Biochemist: The target is a ribbon-helix-helix CopG domain-containing protein, with this sequence: MSAGTPRHTIRVSDELWNEAHRKAVREGTSVSELIRIRLREYVAAPVEHRHTIADSLVYLVPHAFNDLHGPAAGTVELPLHLDWGPETSYTVVDDGSCSVLYQLTLQNSGSIEEICRIVHPARLTALWPTMILPARCRQLWENTFPQLPATREAKEHRSWTTLSA

The starting design is an 87-residue minibinder: MIVRSYEEGFELDGSKYELDAKLIRNSDGGYILIQMVFVKDGDDEIPLPIKEFHRDFYIRKVKNEEEAEKYLEEALKFIIKILKERR

The predicted pose of the binder on its target:
């Protein structure tokens, strides 16, 4: 009888797979190893605050605002699964840089512990009005944490274009 | 402080997209433009993972509102070009 690890199959677009493969090779790992690590993390994570619908986008919110313990200064390197670009370094004291750091983290992280490790509570509160988030993500965080102010904007410019190929 | 917010929607091949941006005045008097791209799916907004995006796509220093709008127009054309190449 075969003693090997069983194989499983998933559907992934060629574009995503090839980009992940190239980045994994540069970092000395493999896409398979990354998947195994993320599955282990998912299995070990507490059930609370987990969203389990595989085909829907899931936004995680910590239990308590004080669980956030990210750095208040310095530079943060975002891991591969949060930022697919070649430059992943963000400077926390720079409001623009930190806003994008938090946007990518809240949008893409599948780990409450990862969010808590990256995000500083005072920085998040100060930057919240400048952050651009999916409406559902913003609503979940605001409903959970009254410390986060509703955004009040001075001006809006809206446009819509239908393009034909 | 947020000076202006921008929402630039477009549709390509039946899919709806949105470029959202905010022009922010720094404490030093300068301006920063922050932008993000989403795919619209009903009430949901899904972040668009584009490998050609660098940090400079998400954040750019600009001199004024006119320069910000010029950059947004260029960014929109860039996004559409990439989306067409991926089809």
């Amino acid at each position: 009888m075969s003693a090997g690890t069983p194989r499983h199959t998933i559907r992934v677009s060629d574009e995503l797979w090839n980009e992940a493969h190239r980045k994994a090779v540069r970092e000395g790992t493999s896409v398979s190893e990354l998947i195994r690590i993320r599955l282990r993390e998912y299995v070990a994570a507490p059930v609370e605050h987990r969203h389990t619908i595989a085909d829907s986008l899931v936004y995680l919110v910590p239990h308590a605002f004080n669980d956030l313990h990210g750095p208040a200064a310095g530079t943060v390197e975002l891991p591969l699964h949060l930022d697919w670009g070649p430059e992943t370094s963000y400077t926390v004291v720079d409001d623009g840089s930190c806003s994008v750091l938090y946007q990518l983290t809240l949008q893409n992280s599948g780990s409450i512990e990862e969010i808590c490790r990256i995000v500083h509570p005072a920085r998040l509160t100060a930057l919240w009005p400048t952050m651009i988030l999916p409406a559902r993500c913003r609503q979940l965080w605001e409903n959970t944490f009254p410390q986060l102010p509703a955004t009040r904007e001075a001006k809006e410019h809206r446009s819509w274009t239908t393009l034909s190929a | 402080m947020i000076v202006r917010s921008y929402e630039e929607g477009f549709e390509l091949d039946g899919s709806k997209y949105e470029l959202d941006a905010k022009l922010i005045r720094n404490s030093d008097g300068g301006y920063i433009l922050i932008q993000m791209v989403f795919v619209k799916d009903g009430d949901d907004e899904i972040p668009l993972p584009i490998k050609e995006f660098h940090r400079d796509f998400y954040i750019r220093k600009v001199k004024n509102e006119e320069e910000a709008e010029k950059y947004l127009e260029e960014a929109l054309k860039f996004i559409i070009k990439i989306l067409k190449e991926r089809r």

Where does it sit?

Structural biologist: Against the target's helix carrying V100 and Q107, and its loops around W84 and from P129 to P134. All structures and binding outcomes here are computed predictions, not measurements.

Biochemist: Do A21S, V39L and Y58R hurt binding?

Structural biologist: No, they are predicted to help. In a binder loop, Y58 rests on target V100 and L104. Arginine keeps V100 while adding a salt bridge to target D83 and a hydrogen bond to Y90. Strand positions 21 and 39 make little or no contact, so arginine is the likeliest contributor, though it is not tested alone. This mutant becomes the working design.

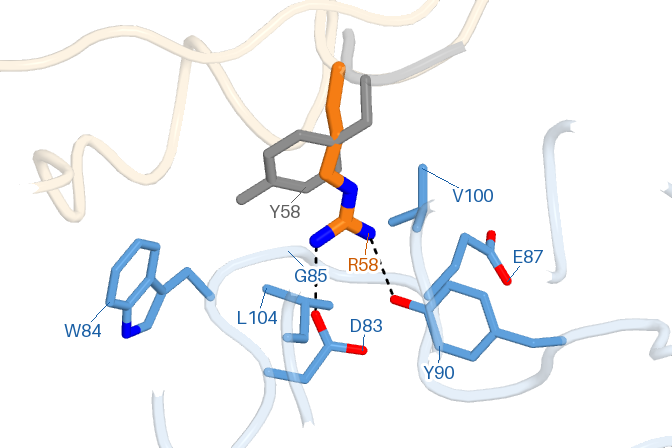
Y58R near target D83, Y90 and V100, with the old side chain gray, the new one orange and target residues blue. Dashes in these pictures mark polar contacts in a single prediction; the discussion ignores those that don't recur across predictions.

Biochemist: Would F10D, Q35W and I46Y make it stronger or weaker?

Structural biologist: Much weaker in the prediction, with no reliable placement on the target. These strand positions hardly touch the target beforehand, so their contacts do not explain the loss.

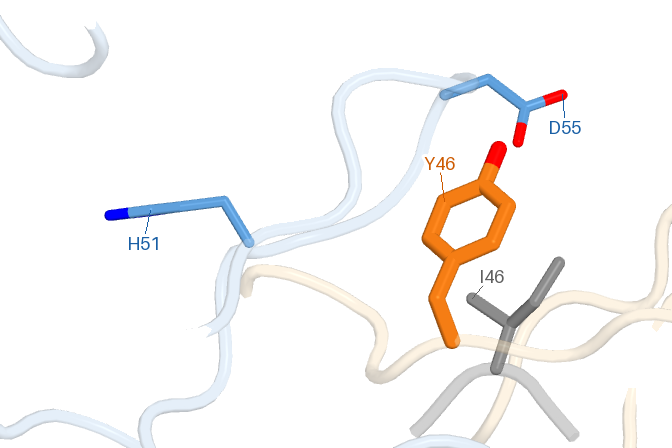
I46Y near target H51 and D55.

Biochemist: What do F10V, E11A and R55F do to complex formation?

Structural biologist: It is predicted to be strongly disfavoured. On the binder's first strand, once only grazing contacts grow closer: V10 meets target L163, and A11 forms backbone hydrogen bonds with T161 and L163. But helix residue 55 loses target P86, the binder shifts, and its F38 leaves target I132 and L133. Those losses may outweigh the gains.

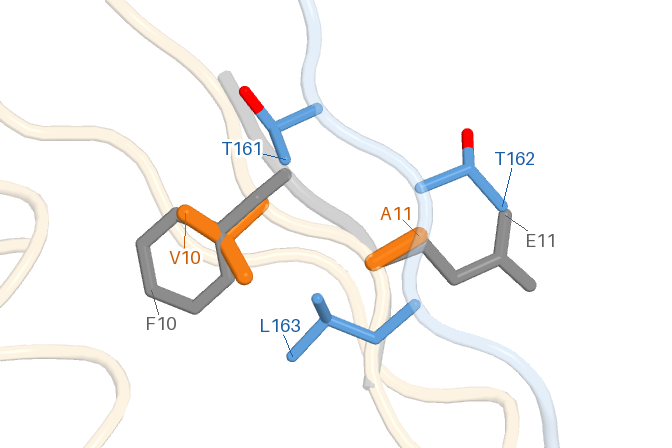
E11A and F10V near target T161, T162 and L163, with the old binder overlaid on the new pose.

Biochemist: Evaluate M1N, E45F and L48F: better, worse or equivalent?

Structural biologist: A worse predicted binder. Residue 1 loses its packing against target T130. Strand residue 45 trades target P134 and a hydrogen bond to the A135 backbone for contact with W160, while F48 finds no steady partner. A looser hold on that target loop may be the cost.

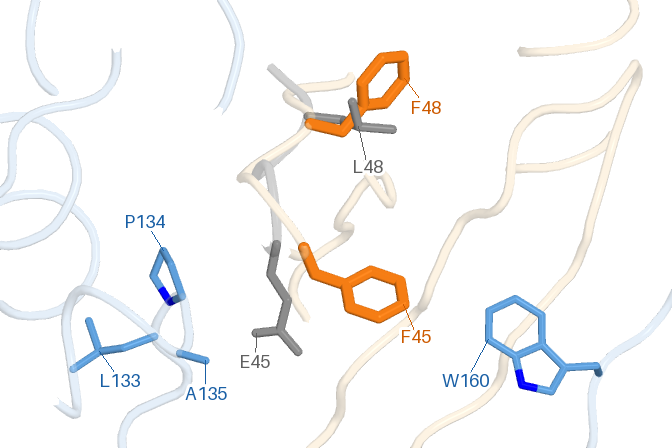
E45F and L48F with target P134, A135 and W160.

Biochemist: Do E7I, N26G and P49S hurt?

Structural biologist: No, predicted binding is essentially unchanged. Strand residue 7 exchanges its salt bridge to target K155 for backbone hydrogen bonds with H157 and S159. Loop residue 49 mostly lets go of target W84, and position 26 has little contact to lose. Gains and losses may cancel, and the working design stays.

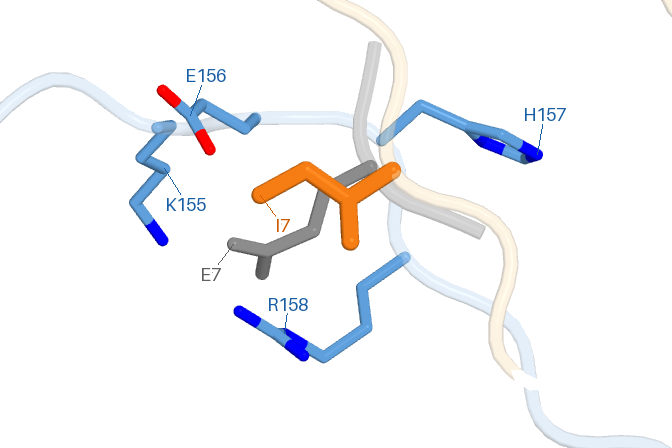
E7I beside target K155 through R158.

Biochemist: With E7T, F38W and E45H, is it stronger or weaker?

Structural biologist: Neither; modelled binding is comparable. T7 makes the same backbone bonds as isoleucine. On the third strand, W38 keeps target P134 but swaps I132 and L133 for Q107. H45 still touches target P134 and A135, without the hydrogen bond. These substitutions are not kept.

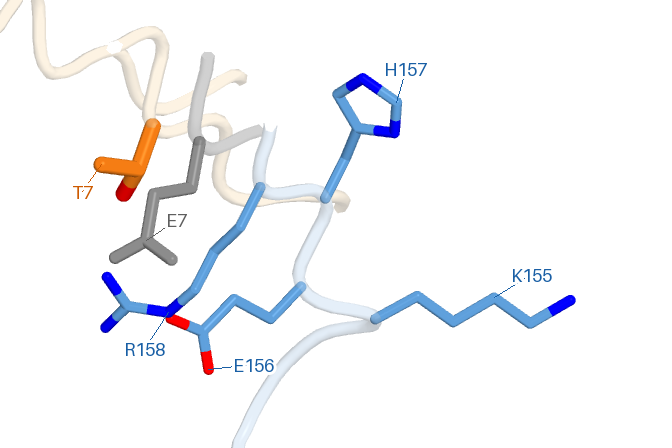
E7T beside target K155 through R158.

Biochemist: Predict the effect of D43L, I46F and R58E on the complex.

Structural biologist: Its formation is predicted to be strongly disfavoured. E58 still touches target V100 but loses D83 and Y90, and the binder shifts. Placing a negative charge near that aspartate plausibly turns attraction into repulsion. Loop residue L43 gains target E48 and H49, while F46 has no steady contact.

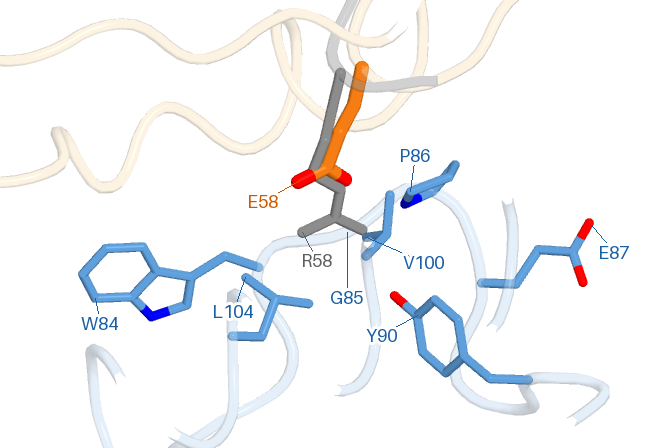
R58E near target W84, Y90 and V100.

Biochemist: Is a mutant with G9Q, I46N and P47M better, worse or equivalent?

Structural biologist: Far worse, by prediction. P47, on the fourth strand, nestles against target W84, Q107 and P134; methionine only brushes P134. The binder moves, and its D44 and E45 lose their hold on target P134 through R136. Neither Q9 nor N46 engages the target. Proline's compact ring may help seat this edge.

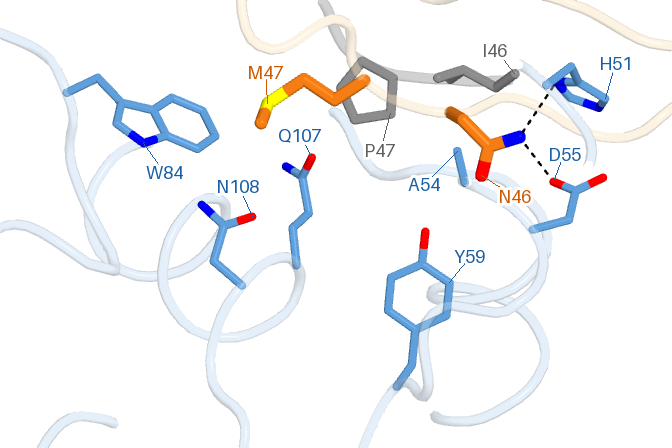
P47M and I46N with target H51, W84 and Q107.

Biochemist: Do D41G, I46L and P47K hurt binding?

Structural biologist: Yes, predicted binding falls sharply. Lysine loses proline's packing partners, and binder R58 loses target D83, Y90 and V100. L46 gains target H51, while position 41 has little contact either way. Again, losing proline may unsettle the wider interface.

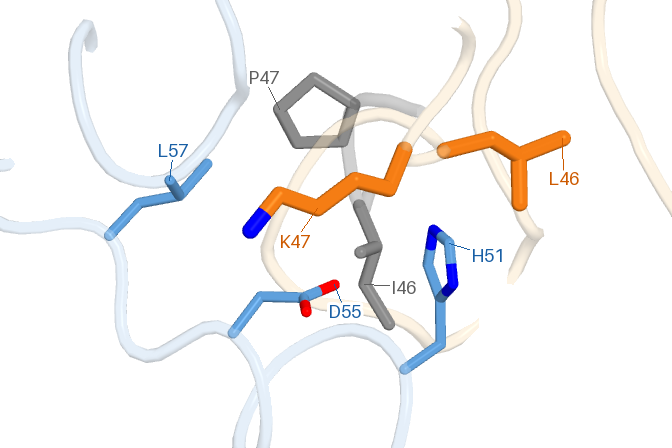
P47K and I46L near target H51, D55 and L57, with the old binder overlaid on the new pose.

Biochemist: Would P49Y, H54P and R86L give a stronger or weaker binder?

Structural biologist: A much weaker one, as modelled. Y49 leaves target W84 for L104, Q107 and N108. Binder positions 47 and 54 also lose W84, and R58 loses its bond to target Y90. Proline at 54 could distort the binder's first helix; its position 86 has no steady contact before or after.

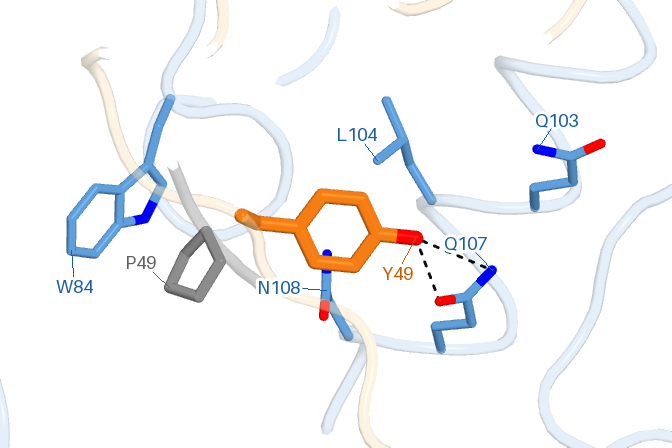
P49Y among target W84, L104, Q107 and N108.

Biochemist: How do I34T, H54D and R58Y affect complex formation?

Structural biologist: It is predicted to be strongly disfavoured. Restoring tyrosine removes the links to target D83 and Y90. The smaller, polar T34 on the third strand keeps target V100 but loses I132, D54 loses target W84, and the binder shifts. Any of these could contribute.

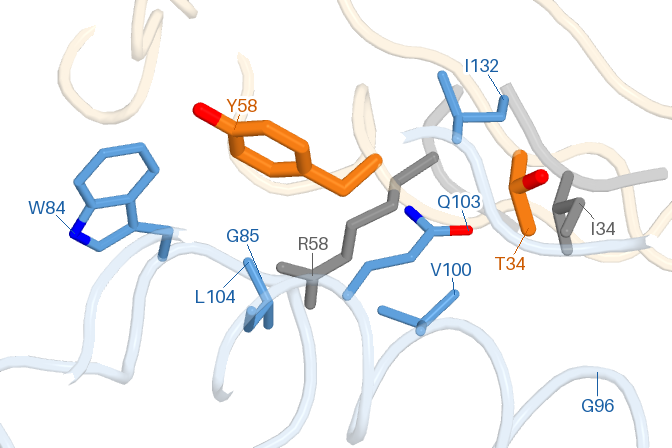
R58Y and I34T with target W84, V100 and I132.

Biochemist: How would you rate R4I, M36Q and I59L?

Structural biologist: A better predicted binder. M36, on the third strand, simply lies against target I132. Glutamine has similar reach, but its amide can hydrogen-bond, here to target Q107 and the I132 backbone. Strand residue 4 trades a salt bridge with target E156 for packing on K155, and L59 retains target G96 and V100. The new hydrogen bonds may explain the gain, though no substitution is isolated. All three enter the working design.

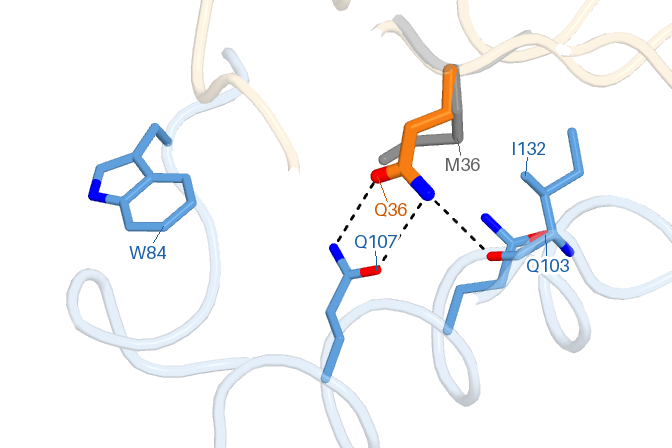
M36Q near target Q107 and I132.

Biochemist: Do M1K, S21V and P47I hurt that design?

Structural biologist: Yes, binding is predicted to weaken. K1 loses target T130, and I47 touches target W84 and Q107 but loses P134. Position 21 still only grazes target I132. The binder shifts, and its K22 loses a hydrogen bond to the target's P129 backbone, again suggesting that this loop matters.

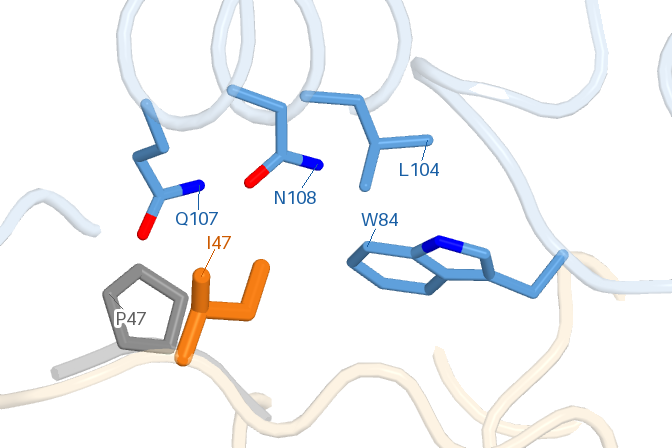
P47I near target W84 and Q107, with the old binder overlaid on the new pose.

Biochemist: Stronger or weaker with I2Y, Y6E and R58F?

Structural biologist: Weaker, the prediction says. F58 lies against target V100 and L104 but cannot form arginine's polar bonds, and the binder shifts. On the first strand, Y2 remains out of contact and E6 gains a salt bridge to target R158, apparently too little to compensate.

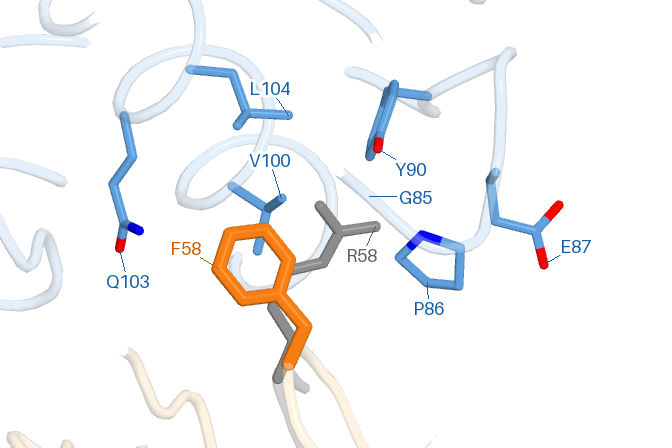
R58F near target Y90, V100 and L104.

Biochemist: What do you predict for complex formation with E11I, D41E and D44E?

Structural biologist: It is expected to be about the same. I11 gains packing on target W160 and backbone bonds with T161 and L163. E41 reaches target T52, and E44 preserves the salt bridge to target R136, while binder K51 loses target W84. The added contacts bring no clear benefit, so the mutant is not kept.

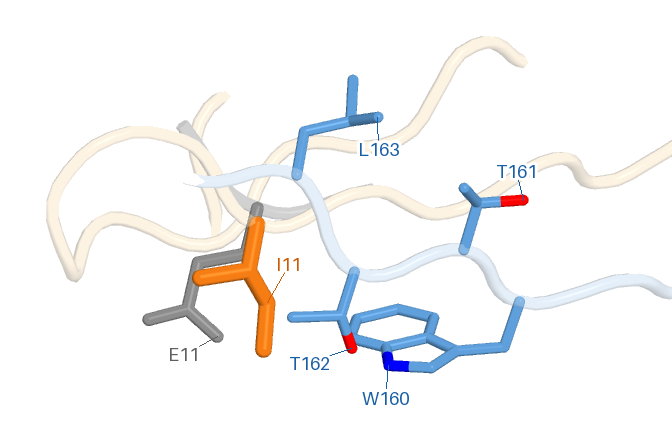
E11I beside target W160 through L163.

Biochemist: Which design is best overall?

Structural biologist: The one carrying R4I, A21S, M36Q, V39L, Y58R and I59L, predicted to bind far better than the start: MIVISYEEGFELDGSKYELDSKLIRNSDGGYILIQQVFLKDGDDEIPLPIKEFHRDFRLRKVKNEEEAEKYLEEALKFIIKILKERR

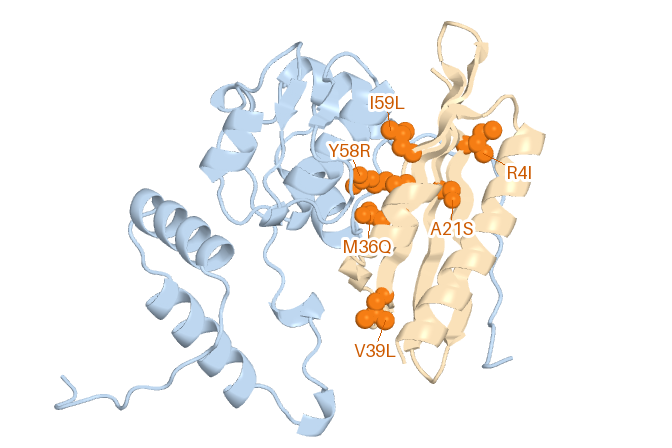
The final complex, with the target pale blue, the binder pale orange and side chains that differ from the start as orange spheres.

Biochemist: What does this target want from a binder?

Structural biologist: The predictions favor hydrophobic packing supported by well-placed polar groups: arginine at 58 for target D83 and Y90, glutamine at 36 for target Q107 and the I132 backbone, and proline at 47 against target P134. Nonpolar binder residues M1, I34, F38 and L59 cover the target's T130 to P134 stretch and V100. Binder K22 and E45 hydrogen-bond to the target backbone, and acidic D44 pairs with target R136.

Because substitutions come in groups, each preference is an inference. Still, the predictions argue against acidic or aromatic residues at 58, replacing P47, or giving up central contacts for new ones on the target's C-terminal tail.